Biochemist: The target is a bacterial AlpA family phage regulatory protein: MQKQGQTILTGKKMITAYMGRSWRVIQKWIDERHFPARKIDGVWESDMELIIDWRKKEIQRQLKKTWN

The starting binder is a nanobody, numbered sequentially along its chain: QVQLVESGGGMVQPGGSLRLSCAASGFTFDNFFMHWVRRAPGKGPEWVSTINIRGGGTSYADSVEGRFTISRDNAKNTLYLQMNSLKPEDTALYYCAKLVPDPSDNFELYWGQGTQVTVSS

This is the structural model for those sequences.
């Protein structure tokens, strides 16, 4: 049974904790790899569902390169 | 060095259940999102499921949602996939995978040798 819960990640601290990466790495992914985060009114926001979709797309890209 | 070893596959009738395991070594397991992917005969690889570093964030492909459950035990460096209500179209070689940036900030995908799941009617 899954718990109902918030998927939004507010602030650098929540995003880094969810990702297990420093903000320097996350910022580079925002800039270069389309990491799904936006700065709204001075606060960075992201979303767990968007991050998982972002990971899925990269996995699919890597699998196409290896398997074709 | 990174090793991912899948197990728990086998032959099962439609409607059956299997639990896959993936033993991980050579990296700090609880710092990485983990993934299950599968390759059915004659098809390209398909993403199945993803779990975040602590296990609270999960996602599933539409074709398996409600039937499969991804989980992890960070103390045992082990990833799991509980598969219920199996269908013939779930027949595939199942891999656990991790995605990691390399030193040039490119992503690399690591996966094991896979474990075969066969659902025959």
């Amino acid at each position: 049974m899954q718990k109902q819960g918030q998927t939004i990640l507010t602030g650098k601290k929540m995003i880094t904790a969810y990702m297990g990466r420093s903000w320097r790495v996350i910022q580079k992914w925002i800039d270069e790899r389309h990491f799904p985060a936006r700065k709204i009114d001075g606060v960075w926001e992201s979303d767990m569902e968007l991050i998982i979709d972002w990971r899925k797309k990269e996995i699919q890209r890597q699998l196409k390169k290896t398997w074709n | 060095q990174v090793q991912l070893v899948e197990s728990g596959g086998g032959m099962v009738q439609p409607g059956g259940s299997l639990r896959l395991s993936c033993a991980a070594s050579g990296f700090t397991f609880d710092n990485f999102f983990m993934h299950w992917v599968r390759r059915a005969p004659g098809k390209g690889p398909e993403w199945v499921s993803t779990i975040n570093i602590r296990g609270g964030g999960t996602s599933y492909a539409d074709s398996v949602e409600g039937r499969f459950t991804i989980s992890r035990d960070n103390a045992k460096n082990t990833l799991y996939l509980q598969m219920n209500s199996l269908k013939p179209e779930d027949t595939a070689l199942y891999y656990c995978a991790k995605l990691v940036p390399d030193p040039s900030d490119n992503f690399e995908l690591y996966w094991g040798q896979g474990t075969q799941v066969t659902v025959s009617s």

Structural biologist: All the structures and outcomes here are computed predictions, untested by experiment.

Biochemist: The first candidate is G57Q+F107L on the binder. Worth it?

Structural biologist: Probably, yes. A gain in binding is predicted, and this becomes the working design. In CDR2, glutamine reaches target M48 and I52, where glycine has no side chain to offer. In CDR3, leucine keeps phenylalanine's contacts with target W29, W54 and E58 and its backbone hydrogen bond to Q62. The added packing may help, but neither edit is isolated.

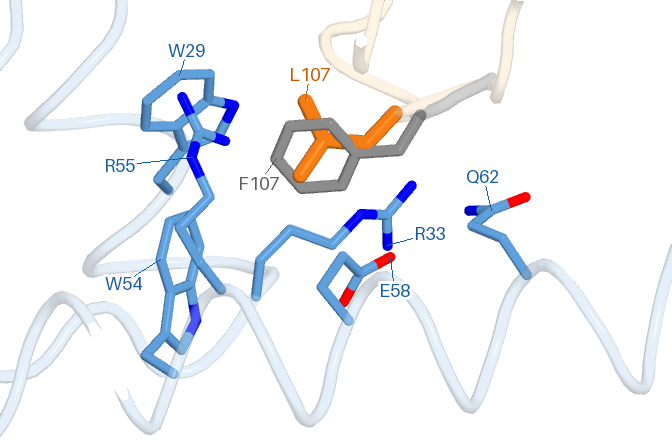
F107L, with the old side chain gray, the new one orange, and target residues including W29, W54, E58 and Q62 blue. Here and below, any dashes link polar atoms that lie close in one sampled model; the discussion ignores those that don't recur across predictions.

Biochemist: What impact does F32Y have on binding strength?

Structural biologist: Predicted strength is essentially unaffected, so the working design stays. Either ring at this CDR1 position rests against target R21, and tyrosine's hydroxyl finds no new partner.

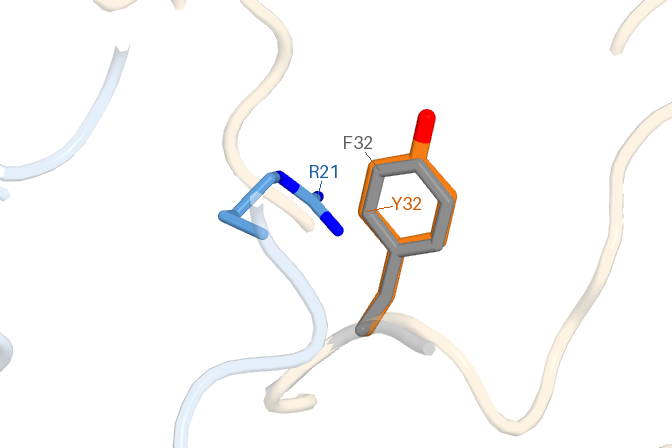
F32Y beside target R21.

Biochemist: Would you expect F33I+L99K to loosen the binder's hold?

Structural biologist: Yes, the predicted hold loosens greatly, and both edits are dropped. F33 in CDR1 nestles among target Y18, M19, I51, I52 and R55, while L99 in CDR3 meets target R55, E58 and I59. The edited binder cannot be placed reliably. Losing the ring or putting a positive charge near target R55 could each be responsible.

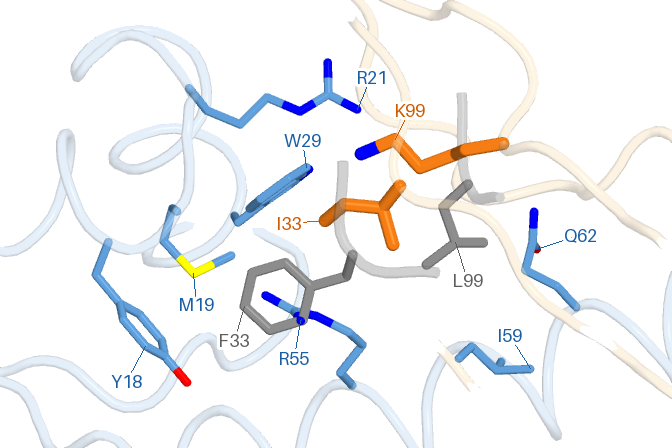
F33I+L99K with target Y18, M19, R55 and I59.

Biochemist: What's the verdict on Q57V+D105G?

Structural biologist: Unfavorable: weaker binding is predicted, so the pair is set aside. Beforehand, Q57 lies against target M48 and I52, and D105 in CDR3 forms a salt bridge with target K28. Afterward the binding arrangement is uncertain, so the contacts cannot tell us which edit matters.

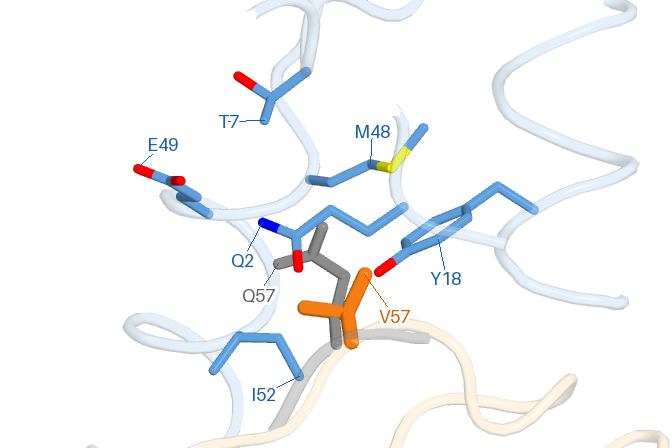
Q57V near target Y18, M48, E49 and I52.

Biochemist: Evaluate I53L: better binder, worse binder, or equivalent?

Structural biologist: A better binder, as modelled, and it becomes the working design. Isoleucine at this CDR2 position only grazes target Y18, M19 and G20, whereas leucine settles against M19. The two are equal in size, so moving the branch farther from the backbone probably improves the hydrophobic fit.

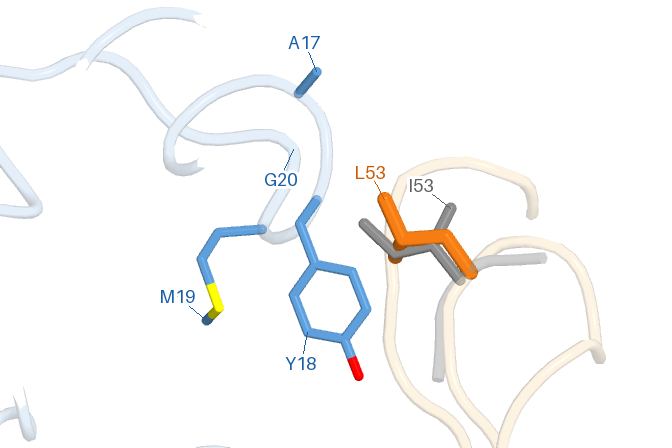
I53L beside target A17, Y18, M19 and G20.

Biochemist: With L53Y+S104D, is binding increased, decreased, or unchanged?

Structural biologist: Sharply decreased in the prediction, so neither is kept. Y53 adds contact with target Y18 and a hydrogen bond to M19's backbone. In CDR3, D104 makes a backbone hydrogen bond with target K28, which serine only brushes. However, binder N52 loses target Y18, and binder L99 loses target R55. The new bonds may come at the expense of the surrounding fit.

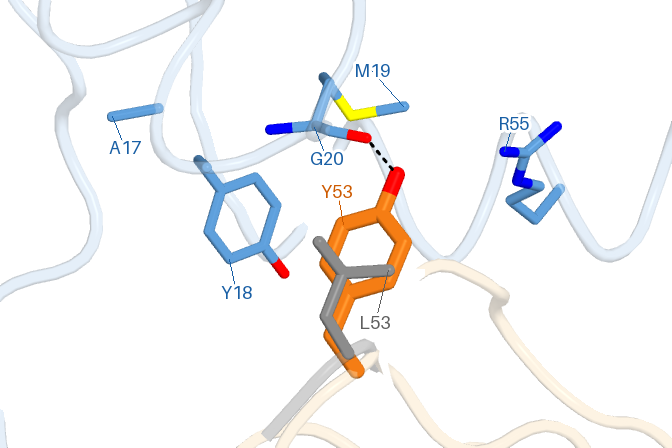
L53Y with target Y18, M19, G20 and R55.

Biochemist: Is F32Y+F33T+N106S worth making?

Structural biologist: Probably not; binding is predicted to fall steeply, and the working design stands. No dependable complex emerges. Before the edits, F32 scarcely reaches target R21, and N106 in CDR3 only skims target R33. Since F32Y alone is neutral earlier, I suspect the exchange of the well-packed F33 ring for small, polar threonine, though N106S may contribute.

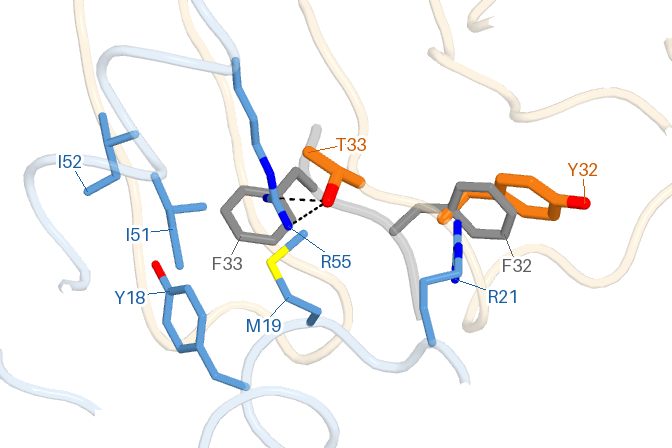
F32Y+F33T with target Y18, M19, R21 and R55.

Biochemist: How does L53I+D105G affect binding strength?

Structural biologist: Predicted strength decreases, so the pair is discarded. I53 still contacts target M19. D105, which in the working design now sits near negatively charged target E32 and makes a backbone hydrogen bond with R33, gives way to a glycine bonding through its backbone to target W29. These contacts don't explain the loss, but undoing the favorable I53L is a plausible cause.

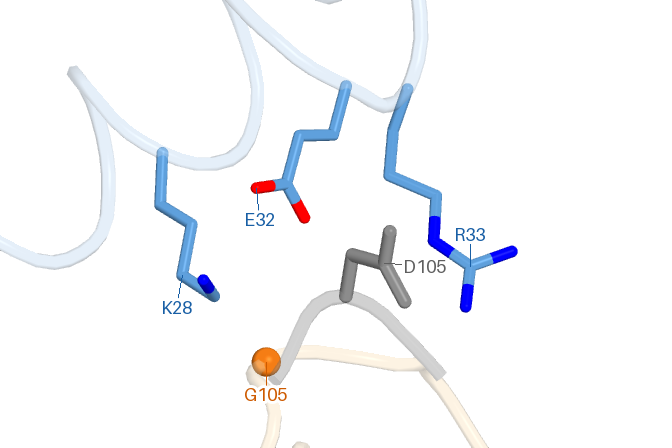
D105G near target K28, E32 and R33.

Biochemist: Would F33I+S104D loosen the hold?

Structural biologist: Yes, a much looser hold is expected, and neither edit carries forward. The model finds no convincing placement. S104 has only a glancing contact with target K28 to lose, while F33 spans the patch around target Y18 and I52. Isoleucine may cover that patch poorly, although the added charge at binder position 104 could also hurt.

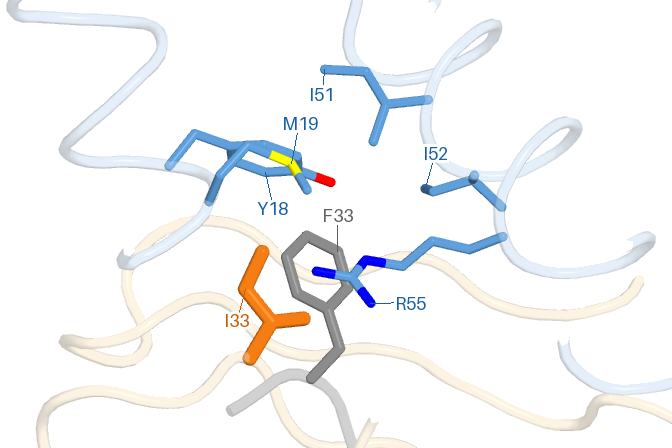
F33I among target Y18, M19, I51, I52 and R55.

Biochemist: And the verdict on N52D+D105G?

Structural biologist: Favorable: stronger binding is predicted, making this the working design. In CDR2, D52 keeps asparagine's packing against target Y18 and adds a hydrogen bond, a natural pairing of carboxylate and tyrosine. G105 makes only faint contacts but removes the negative charge near target E32. Either could help, though D105G's presence in two losing candidates makes me lean toward N52D.

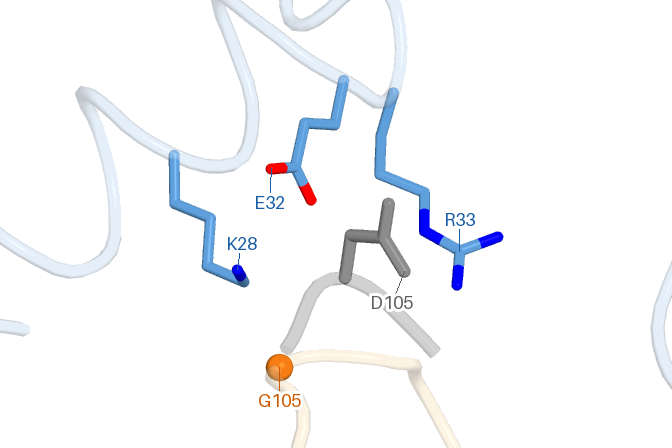
D105G with target K28, E32 and R33.

Biochemist: Does D52H+S104D make a better, worse, or equivalent binder?

Structural biologist: A worse one, by prediction, so it is passed over. H52 still leans on target Y18, but its hydrogen bond goes to that residue's backbone, and binder Q57 also bonds to Y18. D104 loses the backbone hydrogen bond that serine now makes with target K28. This candidate alone cannot separate the two effects.

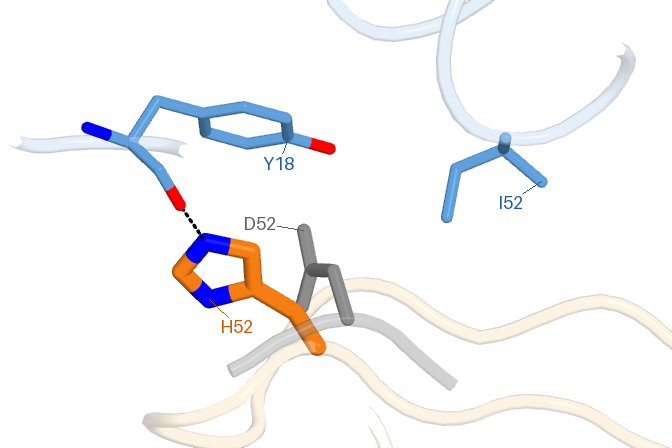
D52H beside target Y18 and I52.

Biochemist: Classify binding with D30S+F32N+V100S: increased, decreased, or unchanged?

Structural biologist: Increased, as computed, and all three join the working design. N32 replaces a marginal ring contact with a hydrogen bond to target R21. S100 in CDR3 bonds to the same arginine, where valine has no stable contact. Position 30 in CDR1 has no steady partner either way. Small polar groups plausibly suit the arginine, though other contacts shift too: binder P101 gains target V25, and binder L53 gains target Y18.

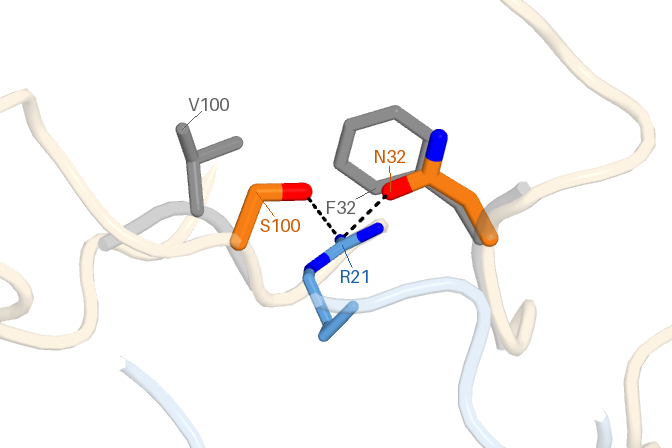
F32N+V100S around target R21.

Biochemist: What about L53I+L109F? Worth it?

Structural biologist: Probably not; binding is predicted to fall, so both leucines stay. I53 retains target Y18. In CDR3, F109 keeps target L63 but trades Q62 for I59 and T66, while binder L107 loses target W54. The larger ring may displace the loop, but the reversal of I53L is again a suspect.

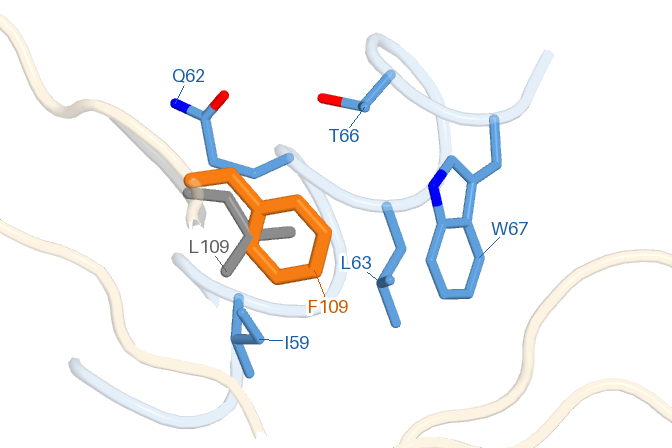
L109F with target I59, Q62, L63, T66 and W67.

Biochemist: What is the impact of N31D?

Structural biologist: Modelled binding strength is about the same, and N31 stays. Both residues at this CDR1 position make a backbone hydrogen bond with target R21, and the added negative charge yields no salt bridge.

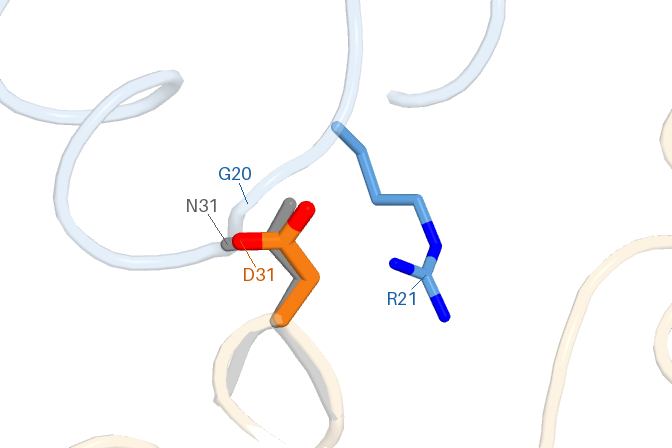
N31D beside target G20 and R21.

Biochemist: Would you expect D52H alone to loosen the hold?

Structural biologist: No, the predicted hold is about unchanged, and the working design keeps D52. Histidine again bonds to the backbone of target Y18. Binder Q57 gains hydrogen bonds to target Y18 and M48's backbone, perhaps offsetting packing lost by binder F33, T50 and L53. That points to S104D as the liability in D52H+S104D, although the working design has since changed.

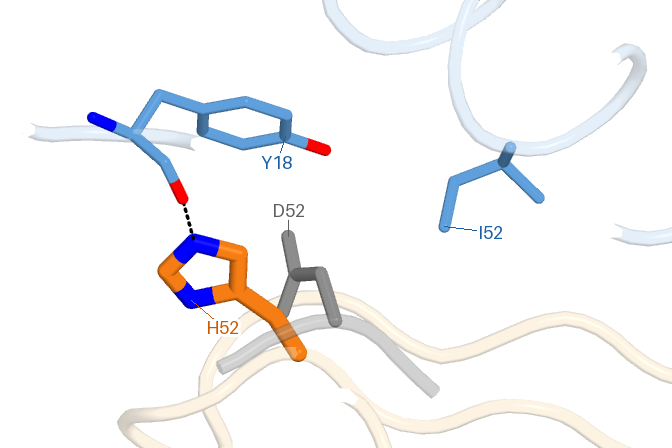
D52H with target Y18 and I52.

Biochemist: What's the binding verdict on F33L+D52R?

Structural biologist: Unfavorable: far weaker binding is predicted, and both are rejected. The edits remove the F33 ring and the carboxylate that bonds to target Y18, leaving no trustworthy bound structure. Leucine may underfill the ring's site, or the long, charged arginine may crowd it.

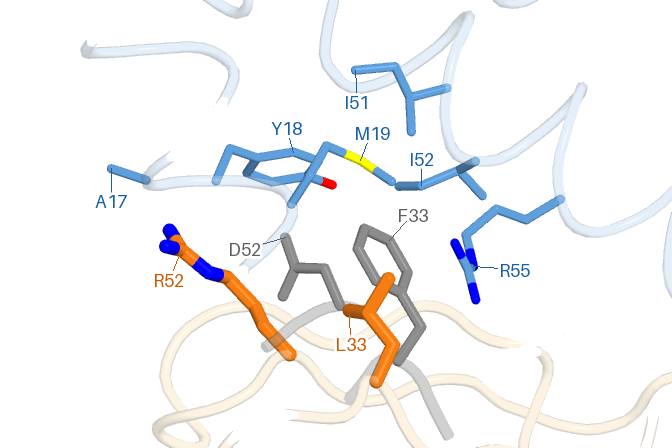
F33L+D52R among target Y18, M19, I52 and R55.

Biochemist: Evaluate N32P+Q57I+S104L: better, worse, or equivalent?

Structural biologist: A much worse binder is predicted, so none is adopted. I57 extends glutamine's contact with target M48 to E49 and I52, and L104 gains a backbone hydrogen bond with target K28. But P32 rests on target M19 instead of bonding to R21, and binder N31 loses its bond to that arginine too. Proline's constrained backbone may distort CDR1, outweighing the gains.

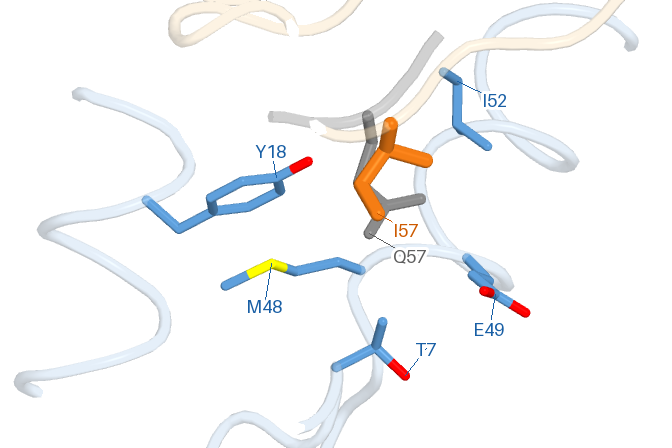
Q57I near target M48, E49 and I52.

Biochemist: Is binding increased, decreased, or unchanged by F33V+S104E?

Structural biologist: Greatly decreased in the model, so the working design stands. Of phenylalanine's target partners, V33 retains only R55, and binder D52 loses its hydrogen bond to target Y18. E104, like serine, hardly reaches target K28. Uncovering the hydrophobic patch seems the likelier cause, though the edits aren't separated.

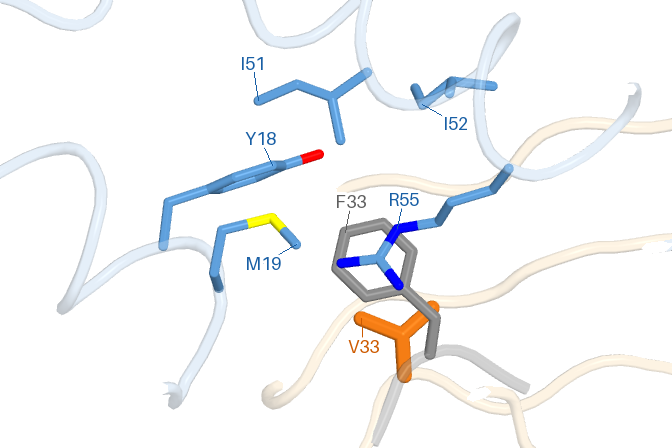
F33V with target Y18, M19, I51, I52 and R55.

Biochemist: Would N31T+T58F be worth it?

Structural biologist: Not for binding; no real change is expected, so neither is retained. T31 preserves the backbone hydrogen bond with target R21, suggesting that the side chain matters little there. In CDR2, F58 remains as peripheral to target I52 as threonine, despite its bulk.

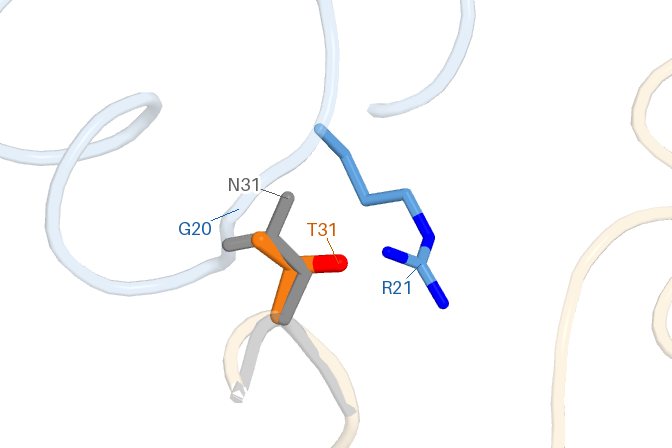
N31T beside target G20 and R21.

Biochemist: Which design comes out best overall?

Structural biologist: The one carrying D30S+F32N+N52D+I53L+G57Q+V100S+D105G+F107L, predicted to bind far better than the start, with a confidently modelled interface: QVQLVESGGGMVQPGGSLRLSCAASGFTFSNNFMHWVRRAPGKGPEWVSTIDLRGGQTSYADSVEGRFTISRDNAKNTLYLQMNSLKPEDTALYYCAKLSPDPSGNLELYWGQGTQVTVSS

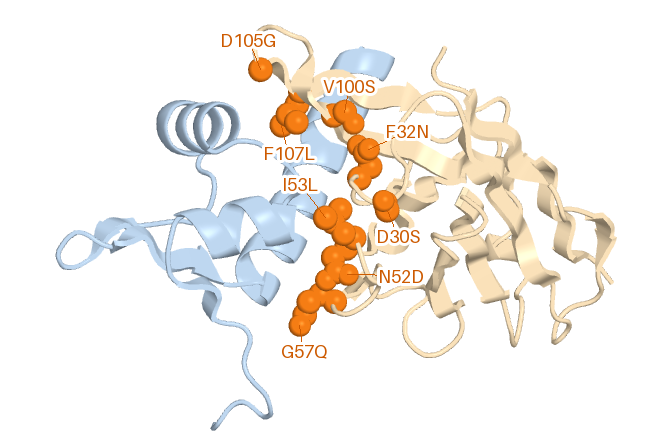
The final complex, with the target pale blue, the binder pale orange, and side chains that differ from the start as orange spheres.

Biochemist: So what does this target want from a binder?

Structural biologist: The predictions favor a hydrophobic center with well-placed polar partners around it. Binder F33 supplies an aromatic ring for target Y18, M19, I51, I52 and R55. Nearby, the binder does well with leucine at 53, a hydrogen-bonding aspartate or histidine at 52 for target Y18, and glutamine at 57 against target M48. Small polar residues at binder 32 and 100 engage target R21, while position 31 tolerates different polar side chains.

In CDR3, nonpolar L99, P101, L107 and L109 cover the target helices around W29, W54, I59 and L63, and glycine is accommodated at 105. Binder framework residues V37, P45, W47 and W111 extend that packing along the target from K56 to W67.

The predictions argue against shrinking binder F33, returning to isoleucine at 53, putting proline at 32, or replacing S104 with an acidic or bulky residue. Apart from the preference at 53, those warnings rest on combined edits. Above all, they favor preserving the fit around target Y18 and R21 over adding contacts at its expense.